# Variants of an antibody Fv against a DUF504 domain-containing protein

The starting design was an antibody Fv modelled against a DUF504 domain-containing protein from Flavobacteriia. It sat across a highly charged target helix, with one heavy-chain loop reaching the end of the target chain.

Target sequence: MSEISKVVKTQSVHDSVYDRAELVEKELIPAMKFPVEEVLLTEEERKQRARKIHRATSLGNLEKHKVHIVFEDNNGLKKTSTTIWAQTEKKIVLKGGNSIPVHRIWEVVI

Starting design: VH: QVQLQESGPGLVKPSETLSLTCTVSGFSVSKYDLHWVRQAPGKGLEWLGVIFTGGSTYYNTPFTSRLTISVDTSKNQFSLKLSSVTAADTAVYYCAREEMSSLDHWGQGTLVTVSS VL: EIVLTQSPDFQSVTPKEKVTITCRASQSVDSLLHWYQQKPDQSPKLLIKHAKKLESGIPSRFSGSGSGTDFTLTINSLEAEDAATYYCQQSVSEPDTFGQGTKLEIK

Folding the sequences together gives this model.
């Protein structure tokens, strides 16, 4: 088995998005524009994302843990390091009050 | 082939620290959330905790003061330390890999007996 | 903490019959409910993930159903090799929890 093919079969698409994402400060997020299209193609991926958001929010509220949030605006892949304060049905609220729409989140790295 | 294998002492004295290592092959420990689960003789499965790909951990409530889970990426291993053990910690200990929310691969399990 | 309650705890069954095992969650787990089989002296093996999805390599006689709080594992035509203990597990909220197990024996 080739190492690249094996990684792609297990989880490689999302592993590579973290590395490709540009690190940005969360204060830049209000100026970003987010397309309406959902970035995750499968229900399983969306359920996993929801579970990671729930975990990160719990850790942030209890222990102030920072996580990396990999997301995509109309200009490409980005990541920010911060605490998630809350989740609504459509967005997550970050430390400081800025928000990211859930459907544009590729991955939450705890 | 994805494989996980637990190793460590099978006998631990009361009050000492139980230390186990899970050696994996077929994947990188840095790419998956990794779990420890145990099973006392004749009993059901008990979730102990997880180490996430980003390095954070979450431990089940009864173990928060005694359990440490860690990763050694250079050896492709992750480990469990459980301090201040008693006879109640006698169990088969399993390491497991998480894939898309479920535990898709488990080690064979190793029996640890806590006894004088 | 989410409690999972399986029913029955134990069932003695005849080969070729249909077997139904239930798992009830104390609060919604959406579809993040998984089923494992554990044969004597073996590690658990994933059977069904996300309530309904059969894991690769698992015989098609196994199926899962349900969402929210009520879930069912079905073995459509029991084989002798299916004698085992079955566990449900939720992964929506830490700590992850398992049901107490359902032991199946062959009559």
């Amino acid at each position: 088995m080739s190492e690249i093919s094996k990684v792609v079969k297990t989880q490689s698409v999302h592993d590579s998005v973290y590395d490709r994402a540009e690190l940005v400060e969360k204060e830049l997020i209000p100026a970003m524009k987010f397309p309406v299209e959902e970035v995750l193609l499968t229900e399983e991926e969306r359920k996993q994302r929801a579970r990671k958001i729930h975990r990160a929010t719990s850790l942030g509220n209890l222990e102030k843990h920072k996580v990396h949030i990999v997301f995509e605006d109309n200009n490409g892949l980005k990541k920010t390091s911060t605490t998630i304060w809350a989740q609504t049905e459509k967005k997550i609220v970050l430390k400081g009050g800025n928000s990211i729409p859930v459907h544009r989140i590729w991955e939450v790295v705890i | 082939q994805v494989q996980l294998q637990e190793s460590g002492p099978g006998l631990v004295k009361p009050s000492e620290t139980l230390s186990l290592t899970c050696t994996v092959s077929g994947f990188s420990v840095s790419k998956y959330d990794l779990h420890w689960v145990r099973q006392a003789p004749g009993k059901g499965l008990e979730w102990l905790g997880v180490i996430f790909t980003g390095g954070s951990t979450y431990y089940n409530t009864p173990f928060t003061s005694r359990l440490t889970i860690s990763v050694d990426t250079s050896k492709n291993q992750f480990s469990l330390k459980l301090s201040s053990v008693t006879a109640a910690d006698t169990a088969v200990y399993y390491c497991a890999r998480e894939e898309m929310s479920s535990l898709d691969h488990w080690g064979q399990g190793t029996l640890v007996t806590v006894s004088s | 903490e989410i409690v999972l309650t399986q029913s029955p705890d134990f069932q003695s069954v005849t080969p070729k019959e249909k077997v139904t095992i239930t798992c009830r969650a104390s609060q919604s787990v959406d579809s993040l409910l998984h089923w494992y089989q554990q044969k004597p002296d073996q590690s658990p093996k994933l059977l069904i993930k996300h309530a309904k999805k059969l894991e690769s390599g698992i015989p098609s006689r196994f199926s899962g159903s349900g969402s929210g709080t009520d879930f069912t594992l079905t073995i459509n035509s029991l084989e002798a090799e299916d004698a085992a203990t079955y566990y449900c597990q939720q992964s929506v909220s830490e700590p992850d929890t398992f049901g107490q197990g359902t032991k199946l024996e062959i009559k």

All structures and binding outcomes here came from computational prediction, and none was measured experimentally. Antibody residues are marked HC (heavy chain) or LC (light chain) and numbered sequentially along each chain shown, while residues without a chain label belong to the target.

Target R51 and R55 lay at the centre of the site. HC E98 formed salt bridges with both, HC D33 with K52 and R55, and LC E94 with R55. R51 also rested against LC L32 and hydrogen-bonded to HC S101 and the backbone of LC S91. At one end of the helix, HC M100 lay against E44 and Q48, and LC K53 paired with E44. Toward the other, HC F52 touched R55 and I110, HC Y58 met L59, and HC S56 shared a backbone hydrogen bond with I110.

## Design 1: HC F52Y

HC F52Y, in CDR-H2, was predicted to improve binding, and this variant became the working design. Tyrosine kept the ring's packing against R55 and I110 and added a hydrogen bond to R55. The added hydroxyl probably suited this partly polar spot, enough to outweigh the loss of the HC E98 salt bridge to R55.

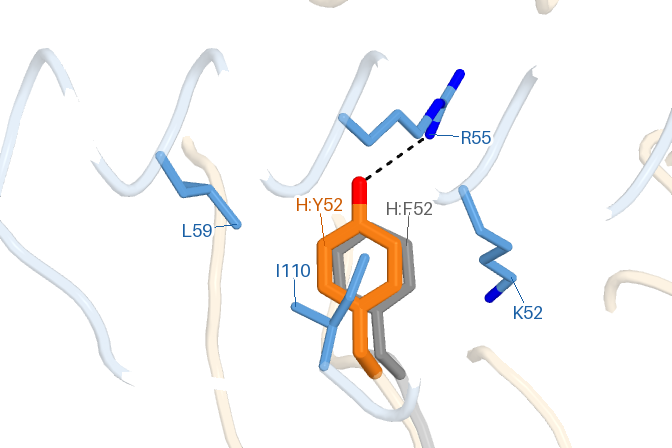
HC F52Y, with the old side chain in gray, the new one in orange and target K52, R55, L59 and I110 in blue. Here and below, any dashes link polar atoms that lie close in one sampled model; the discussion ignores those that don't recur across predictions.

## Design 2: HC M100D

Predicted binding was reduced by HC M100D in CDR-H3. Methionine had lain along E44 and Q48, whereas aspartate gave up that packing and put a negative charge near E44. A new hydrogen bond from HC S56 to H65 apparently did not compensate, and methionine stayed.

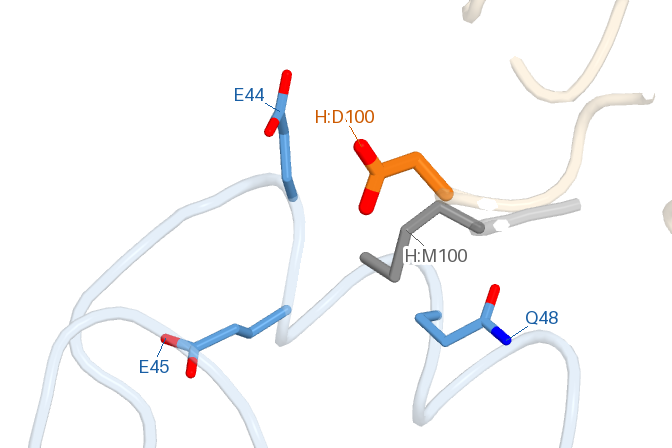
HC M100D beside target E44, E45 and Q48.

## Design 3: HC G54N

HC G54N was predicted to impair binding severely and was dropped. The CDR-H2 glycine had only grazed V109 and I110, and the variant could not be placed reliably on the target. The loop may need glycine's small size or backbone freedom, though there were no new contacts to confirm this.

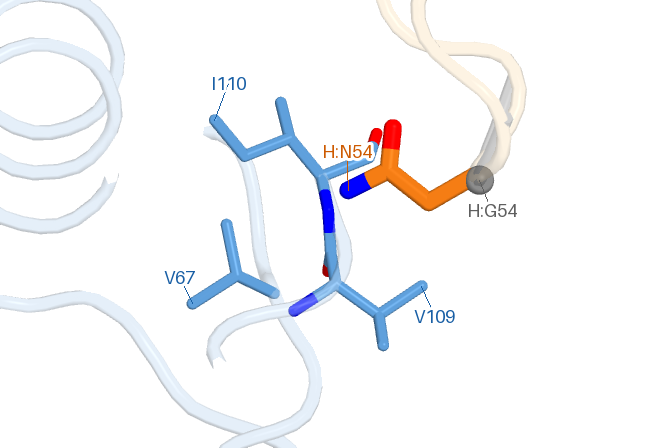
HC G54N laid onto the earlier design's pose, with target V67, V109 and I110.

## Design 4: HC M100N

With HC M100N, predicted binding was reduced, so the working design stood. Asparagine still touched E44 but no longer Q48, and the pose shifted. HC S101 lost its packing against R51 while gaining a backbone hydrogen bond to Q48; HC Y52 reached K52, and HC S56 bonded to H65. Since asparagine is neutral, charge repulsion seemed unlikely to be the only problem with replacing this methionine.

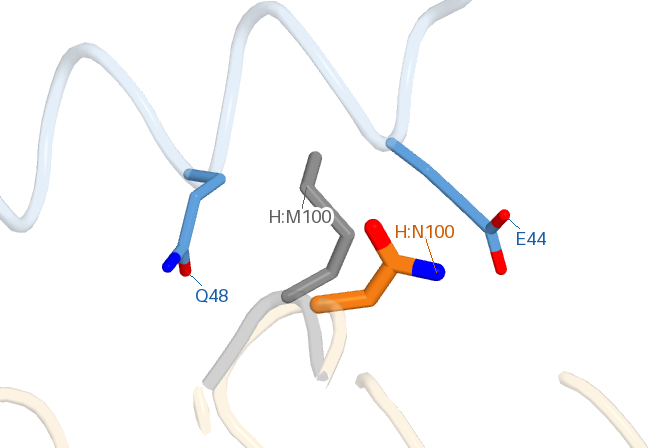
HC M100N with target E44 and Q48, the old binder laid onto the new pose.

## Design 5: HC S56M

HC S56M left predicted binding essentially unchanged and was not kept. The CDR-H2 methionine preserved the backbone pairing with I110 and spread over L59, H65 and I110. However, serine's side-chain hydrogen bond to I110 disappeared, as did the packing of HC Y52 against R55. The gains and losses may have cancelled.

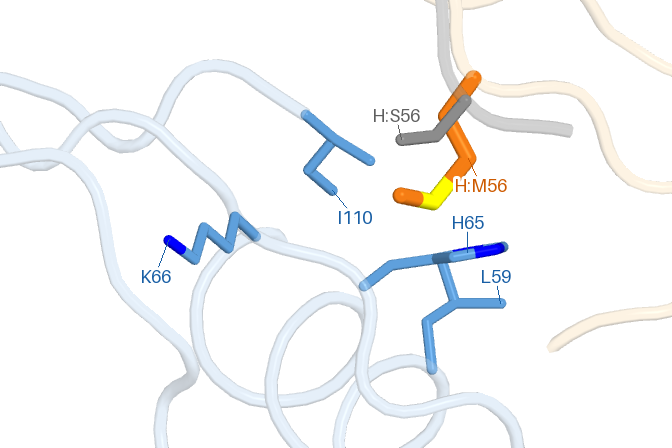
HC S56M among target L59, H65, K66 and I110.

## Design 6: HC T53N/E99T

The pair HC T53N/E99T greatly reduced predicted binding and was set aside. HC T53 in CDR-H2 had only brushed V109, and HC E99 in CDR-H3 had no consistent target partner. No dependable pose emerged for the variant, and the old contacts did not explain the loss or point to either change.

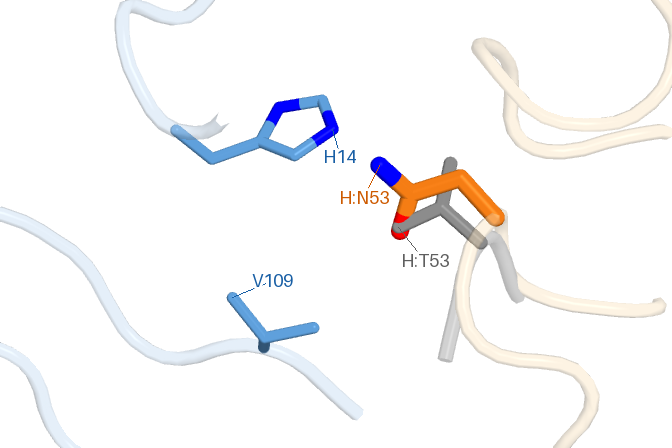
HC T53N laid onto the earlier design's pose, near target H14 and V109.

## Design 7: HC M100Q

HC M100Q was predicted to impair binding sharply, and methionine was again retained. Glutamine kept contact with E44 but lost the packing against Q48, although HC G54, HC S56 and HC S101 gained hydrogen bonds to I110, H65 and Q48, respectively. Glutamine is close to methionine in length, which suggested that nonpolar character mattered here. The contacts did not explain why it fared so badly.

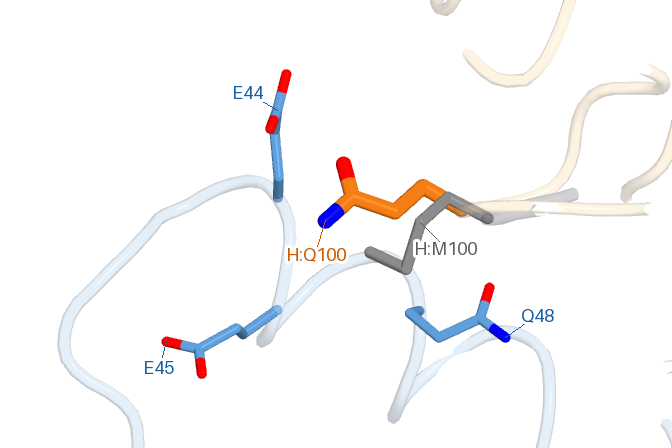
HC M100Q with target E44, E45 and Q48.

## Design 8: HC T53K and LC V92L

Predicted binding was improved by HC T53K with LC V92L, and both entered the working design. Where threonine had scarcely reached V109, lysine lay against it and formed a salt bridge with E107. LC L92 in CDR-L3 remained peripheral, skimming R51 and R55 instead of H54 and R55. HC S56 also engaged H65, while HC Y52 lost its packing against R55. The new charge pair was the likelier cause, but neither change was tested alone.

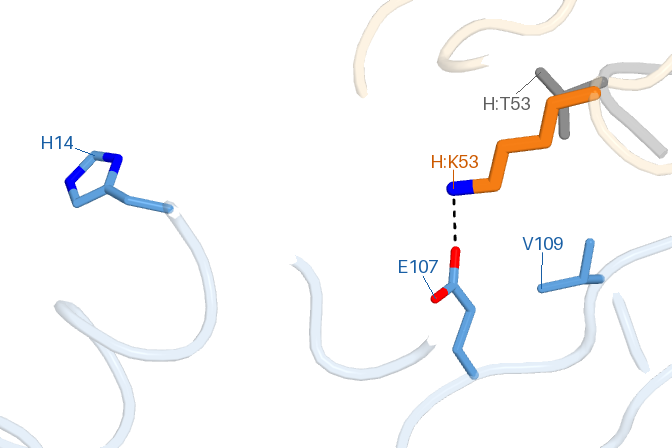
HC T53K with target H14, E107 and V109.

## Design 9: HC Y52F/M100D

HC Y52F/M100D caused a large fall in predicted binding and was discarded. It removed the hydroxyl that bonded to R55 and the methionine that now covered E44, E45 and Q48. The resulting pose was too uncertain to read, but the outcome agreed with the earlier single changes at both positions.

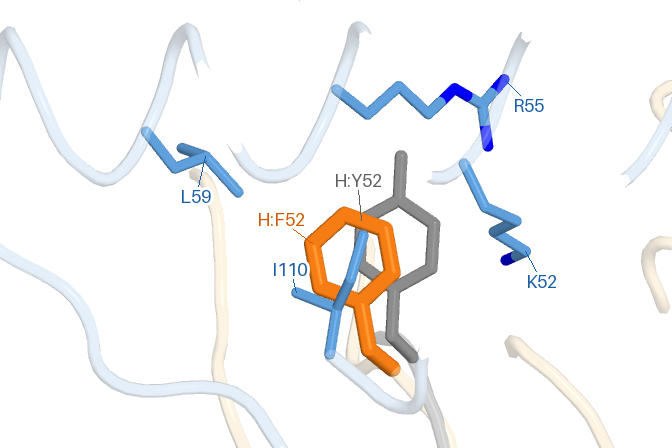
HC Y52F with target K52, R55, L59 and I110.

## Design 10: HC M100D and LC D96F

Combining HC M100D with LC D96F was predicted to impair binding heavily, and neither was kept. In the working design, LC D96 in CDR-L3 formed a salt bridge with R55. Losing that charge along with the methionine's packing plausibly loosened the hold on separate parts of the helix, though no reliable pose was available to show it.

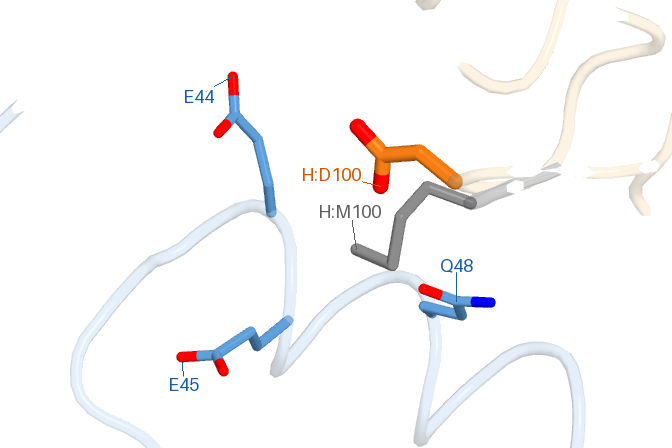
HC M100D near target E44, E45 and Q48.

## Design 11: HC Y52F and LC D96F

Predicted binding was about the same with HC Y52F and LC D96F, so the working design stayed. R55 lost its hydrogen bond and salt bridge to these positions, but in a shifted pose it lay against LC F96 and paired with HC E98. HC F52 contacted L59 and I110, and LC L92 met H54. Also lost were the HC K31 salt bridge to D19, HC K53 packing against V109 and the HC S56 hydrogen bond to H65. R55 seemed able to accept another arrangement of partners.

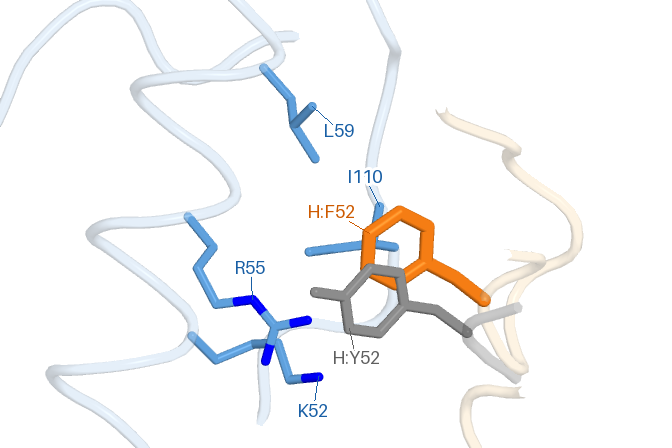
HC Y52F beside target K52, R55, L59 and I110.

## Design 12: HC K53T/M100D and LC D96F

HC K53T/M100D with LC D96F strongly reduced predicted binding and was not adopted. Threonine lost E107 and V109 and only grazed K52, while HC D100 found no stable partner. The pose moved, with LC F96 against R55, HC D33 and HC E98 pairing with that arginine, and HC Y52 trading its R55 hydrogen bond for contact with L59. Links from HC K31 to D19 and LC S31 to K47 also broke. Gains at the centre apparently could not replace the contacts on the flanks.

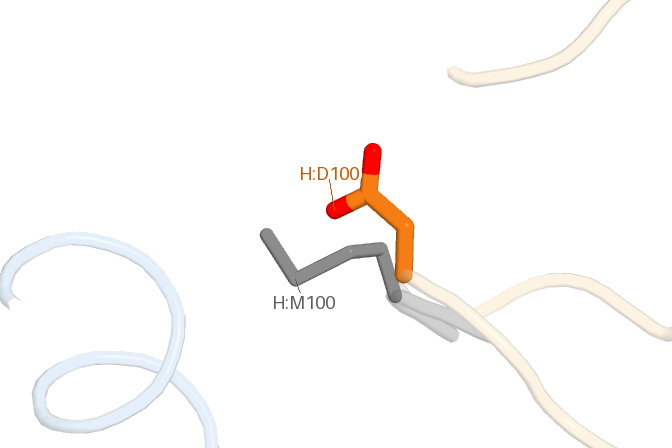
HC M100D, the old binder laid onto the new pose, with no target residue close enough to draw.

## Design 13: HC Y52F/K53T/M100D

HC Y52F/K53T/M100D was predicted to impair binding greatly and went no further. It removed the groups responsible for the hydrogen bond to R55, the salt bridge to E107 and the packing along E44, E45 and Q48. No trustworthy pose was found, and the loss could not be divided among the changes.

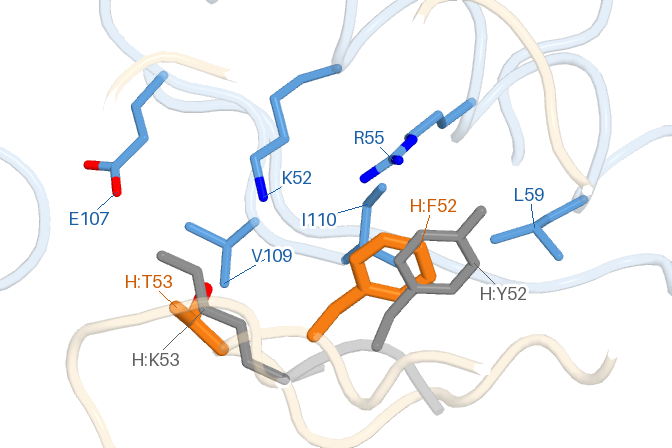
HC Y52F/K53T with target K52, R55, L59, E107, V109 and I110.

## Design 14: HC M100D

Made alone on the current working design, HC M100D reduced predicted binding by a wide margin and was rejected. Aspartate again sat close to the like-charged E44, replacing methionine's packing against E44, E45 and Q48, although HC S101 gained a hydrogen bond to Q48. This change alone could therefore have accounted for much of the loss in designs 9, 10, 12 and 13.

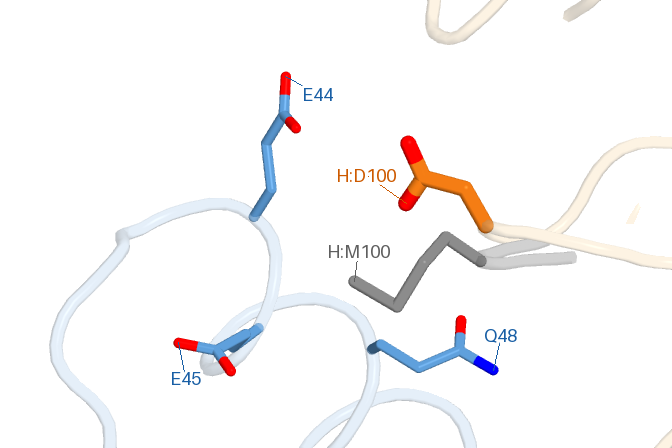
HC M100D alongside target E44, E45 and Q48.

## Design 15: HC K53T and LC E94G/D96F

With HC K53T and LC E94G/D96F, predicted binding dropped steeply, and the working design was retained. The changes stripped CDR-L3 of the acids that paired with R55 and removed the lysine that reached E107 and V109. Weaker charge pairing was a plausible cause, and glycine may have loosened the loop, but the variant had no credible pose to inspect.

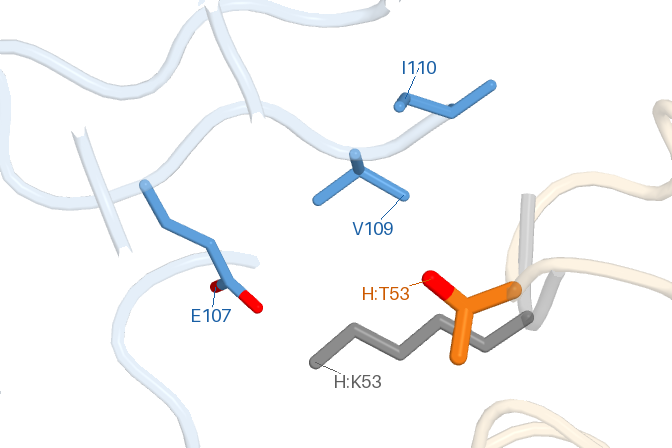
HC K53T laid onto the earlier design's pose, with target E107, V109 and I110.

## Design 16: HC K31R/K53R/S56K

HC K31R/K53R/S56K was predicted to improve binding, and all three changes were carried forward. The arginines preserved the lysines' roles: HC R31 in CDR-H1 paired with D19, and HC R53 held E107 and V109. HC K56 gave up serine's side-chain hydrogen bonds but kept the backbone pairing with I110, lay along L59, H65 and I110, and formed a salt bridge with E63. Elsewhere, HC S101 gained hydrogen bonds to Q48, and framework residue LC K49 paired with E44.

Lysine thus offered packing like that of methionine in design 5, plus a complementary charge. That may explain the gain, though its effect was not separated from those of the arginines.

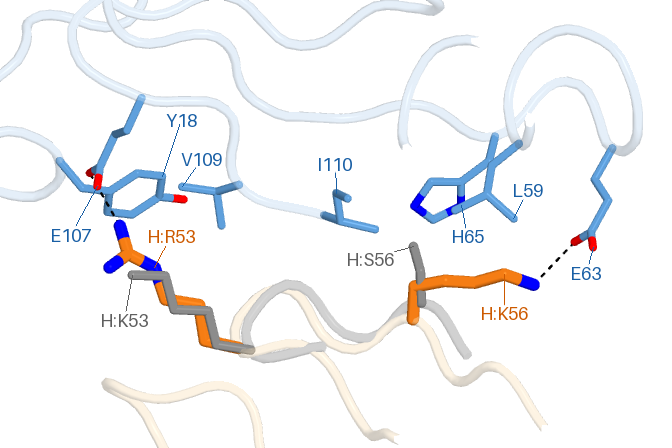
HC K53R/S56K with target Y18, L59, E63, H65, E107, V109 and I110.

## Design 17: HC R31N/D33K/Y58F

Predicted binding was far lower with HC R31N/D33K/Y58F, which was not kept. HC R31 had paired with D19 and HC D33 with K52, while HC Y58 made only glancing contact with L59. The variant could not be positioned with any certainty. Losing the CDR-H1 salt bridges and putting a positive charge near K52 probably hurt, but no change was isolated.

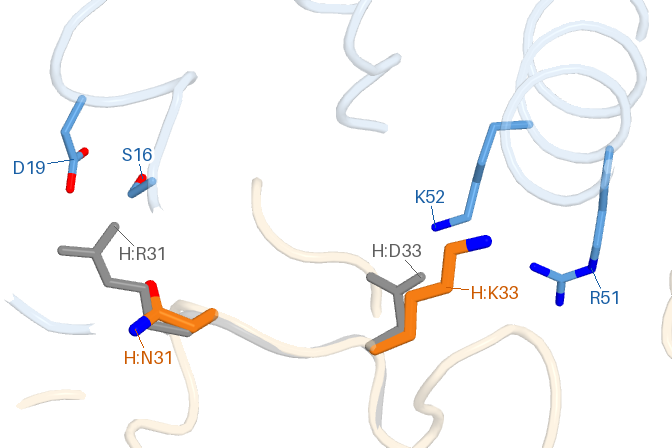
HC R31N/D33K laid onto the earlier design's pose, with target S16, D19, R51 and K52.

## Final design: HC K31R/F52Y/T53R/S56K and LC V92L

Design 16 ranked best overall, with a confidently modelled interface and predicted binding greatly improved over the start.

Final sequence: VH: QVQLQESGPGLVKPSETLSLTCTVSGFSVSRYDLHWVRQAPGKGLEWLGVIYRGGKTYYNTPFTSRLTISVDTSKNQFSLKLSSVTAADTAVYYCAREEMSSLDHWGQGTLVTVSS VL: EIVLTQSPDFQSVTPKEKVTITCRASQSVDSLLHWYQQKPDQSPKLLIKHAKKLESGIPSRFSGSGSGTDFTLTINSLEAEDAATYYCQQSLSEPDTFGQGTKLEIK

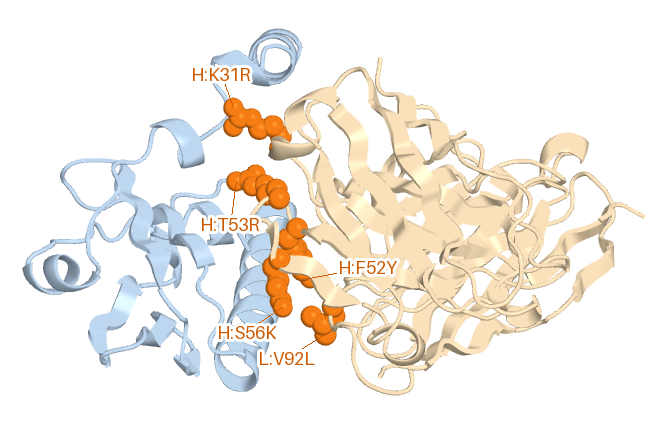
The whole final complex, with the target in pale blue, the binder in pale orange and side chains that differ from the start as orange spheres.

## What this target wants from a binder

The predictions favored acidic side chains facing the basic centre of the site: HC D33 at K52, HC E98 at R51 and LC D96 at R55. Around them they favored long basic side chains reaching the target's acids: HC R31 at D19, HC R53 at E107, HC K56 at E63, and LC K49 and LC K53 at E44. Support for these pairs came from modelled contacts and grouped changes, so their individual worth remained uncertain.

Single changes gave firmer guidance. Methionine was preferred at HC 100, probably for its nonpolar packing along E44, E45 and Q48, and glycine was preferred to asparagine at HC 54. At HC 52, tyrosine combined a ring against I110 with a hydrogen bond to R55, although phenylalanine did about as well when accompanied by LC D96F.

The predictions argued against aspartate or a polar amide at HC 100, against asparagine at HC 54, and against combinations that removed several charge partners at once or reversed the charge facing K52.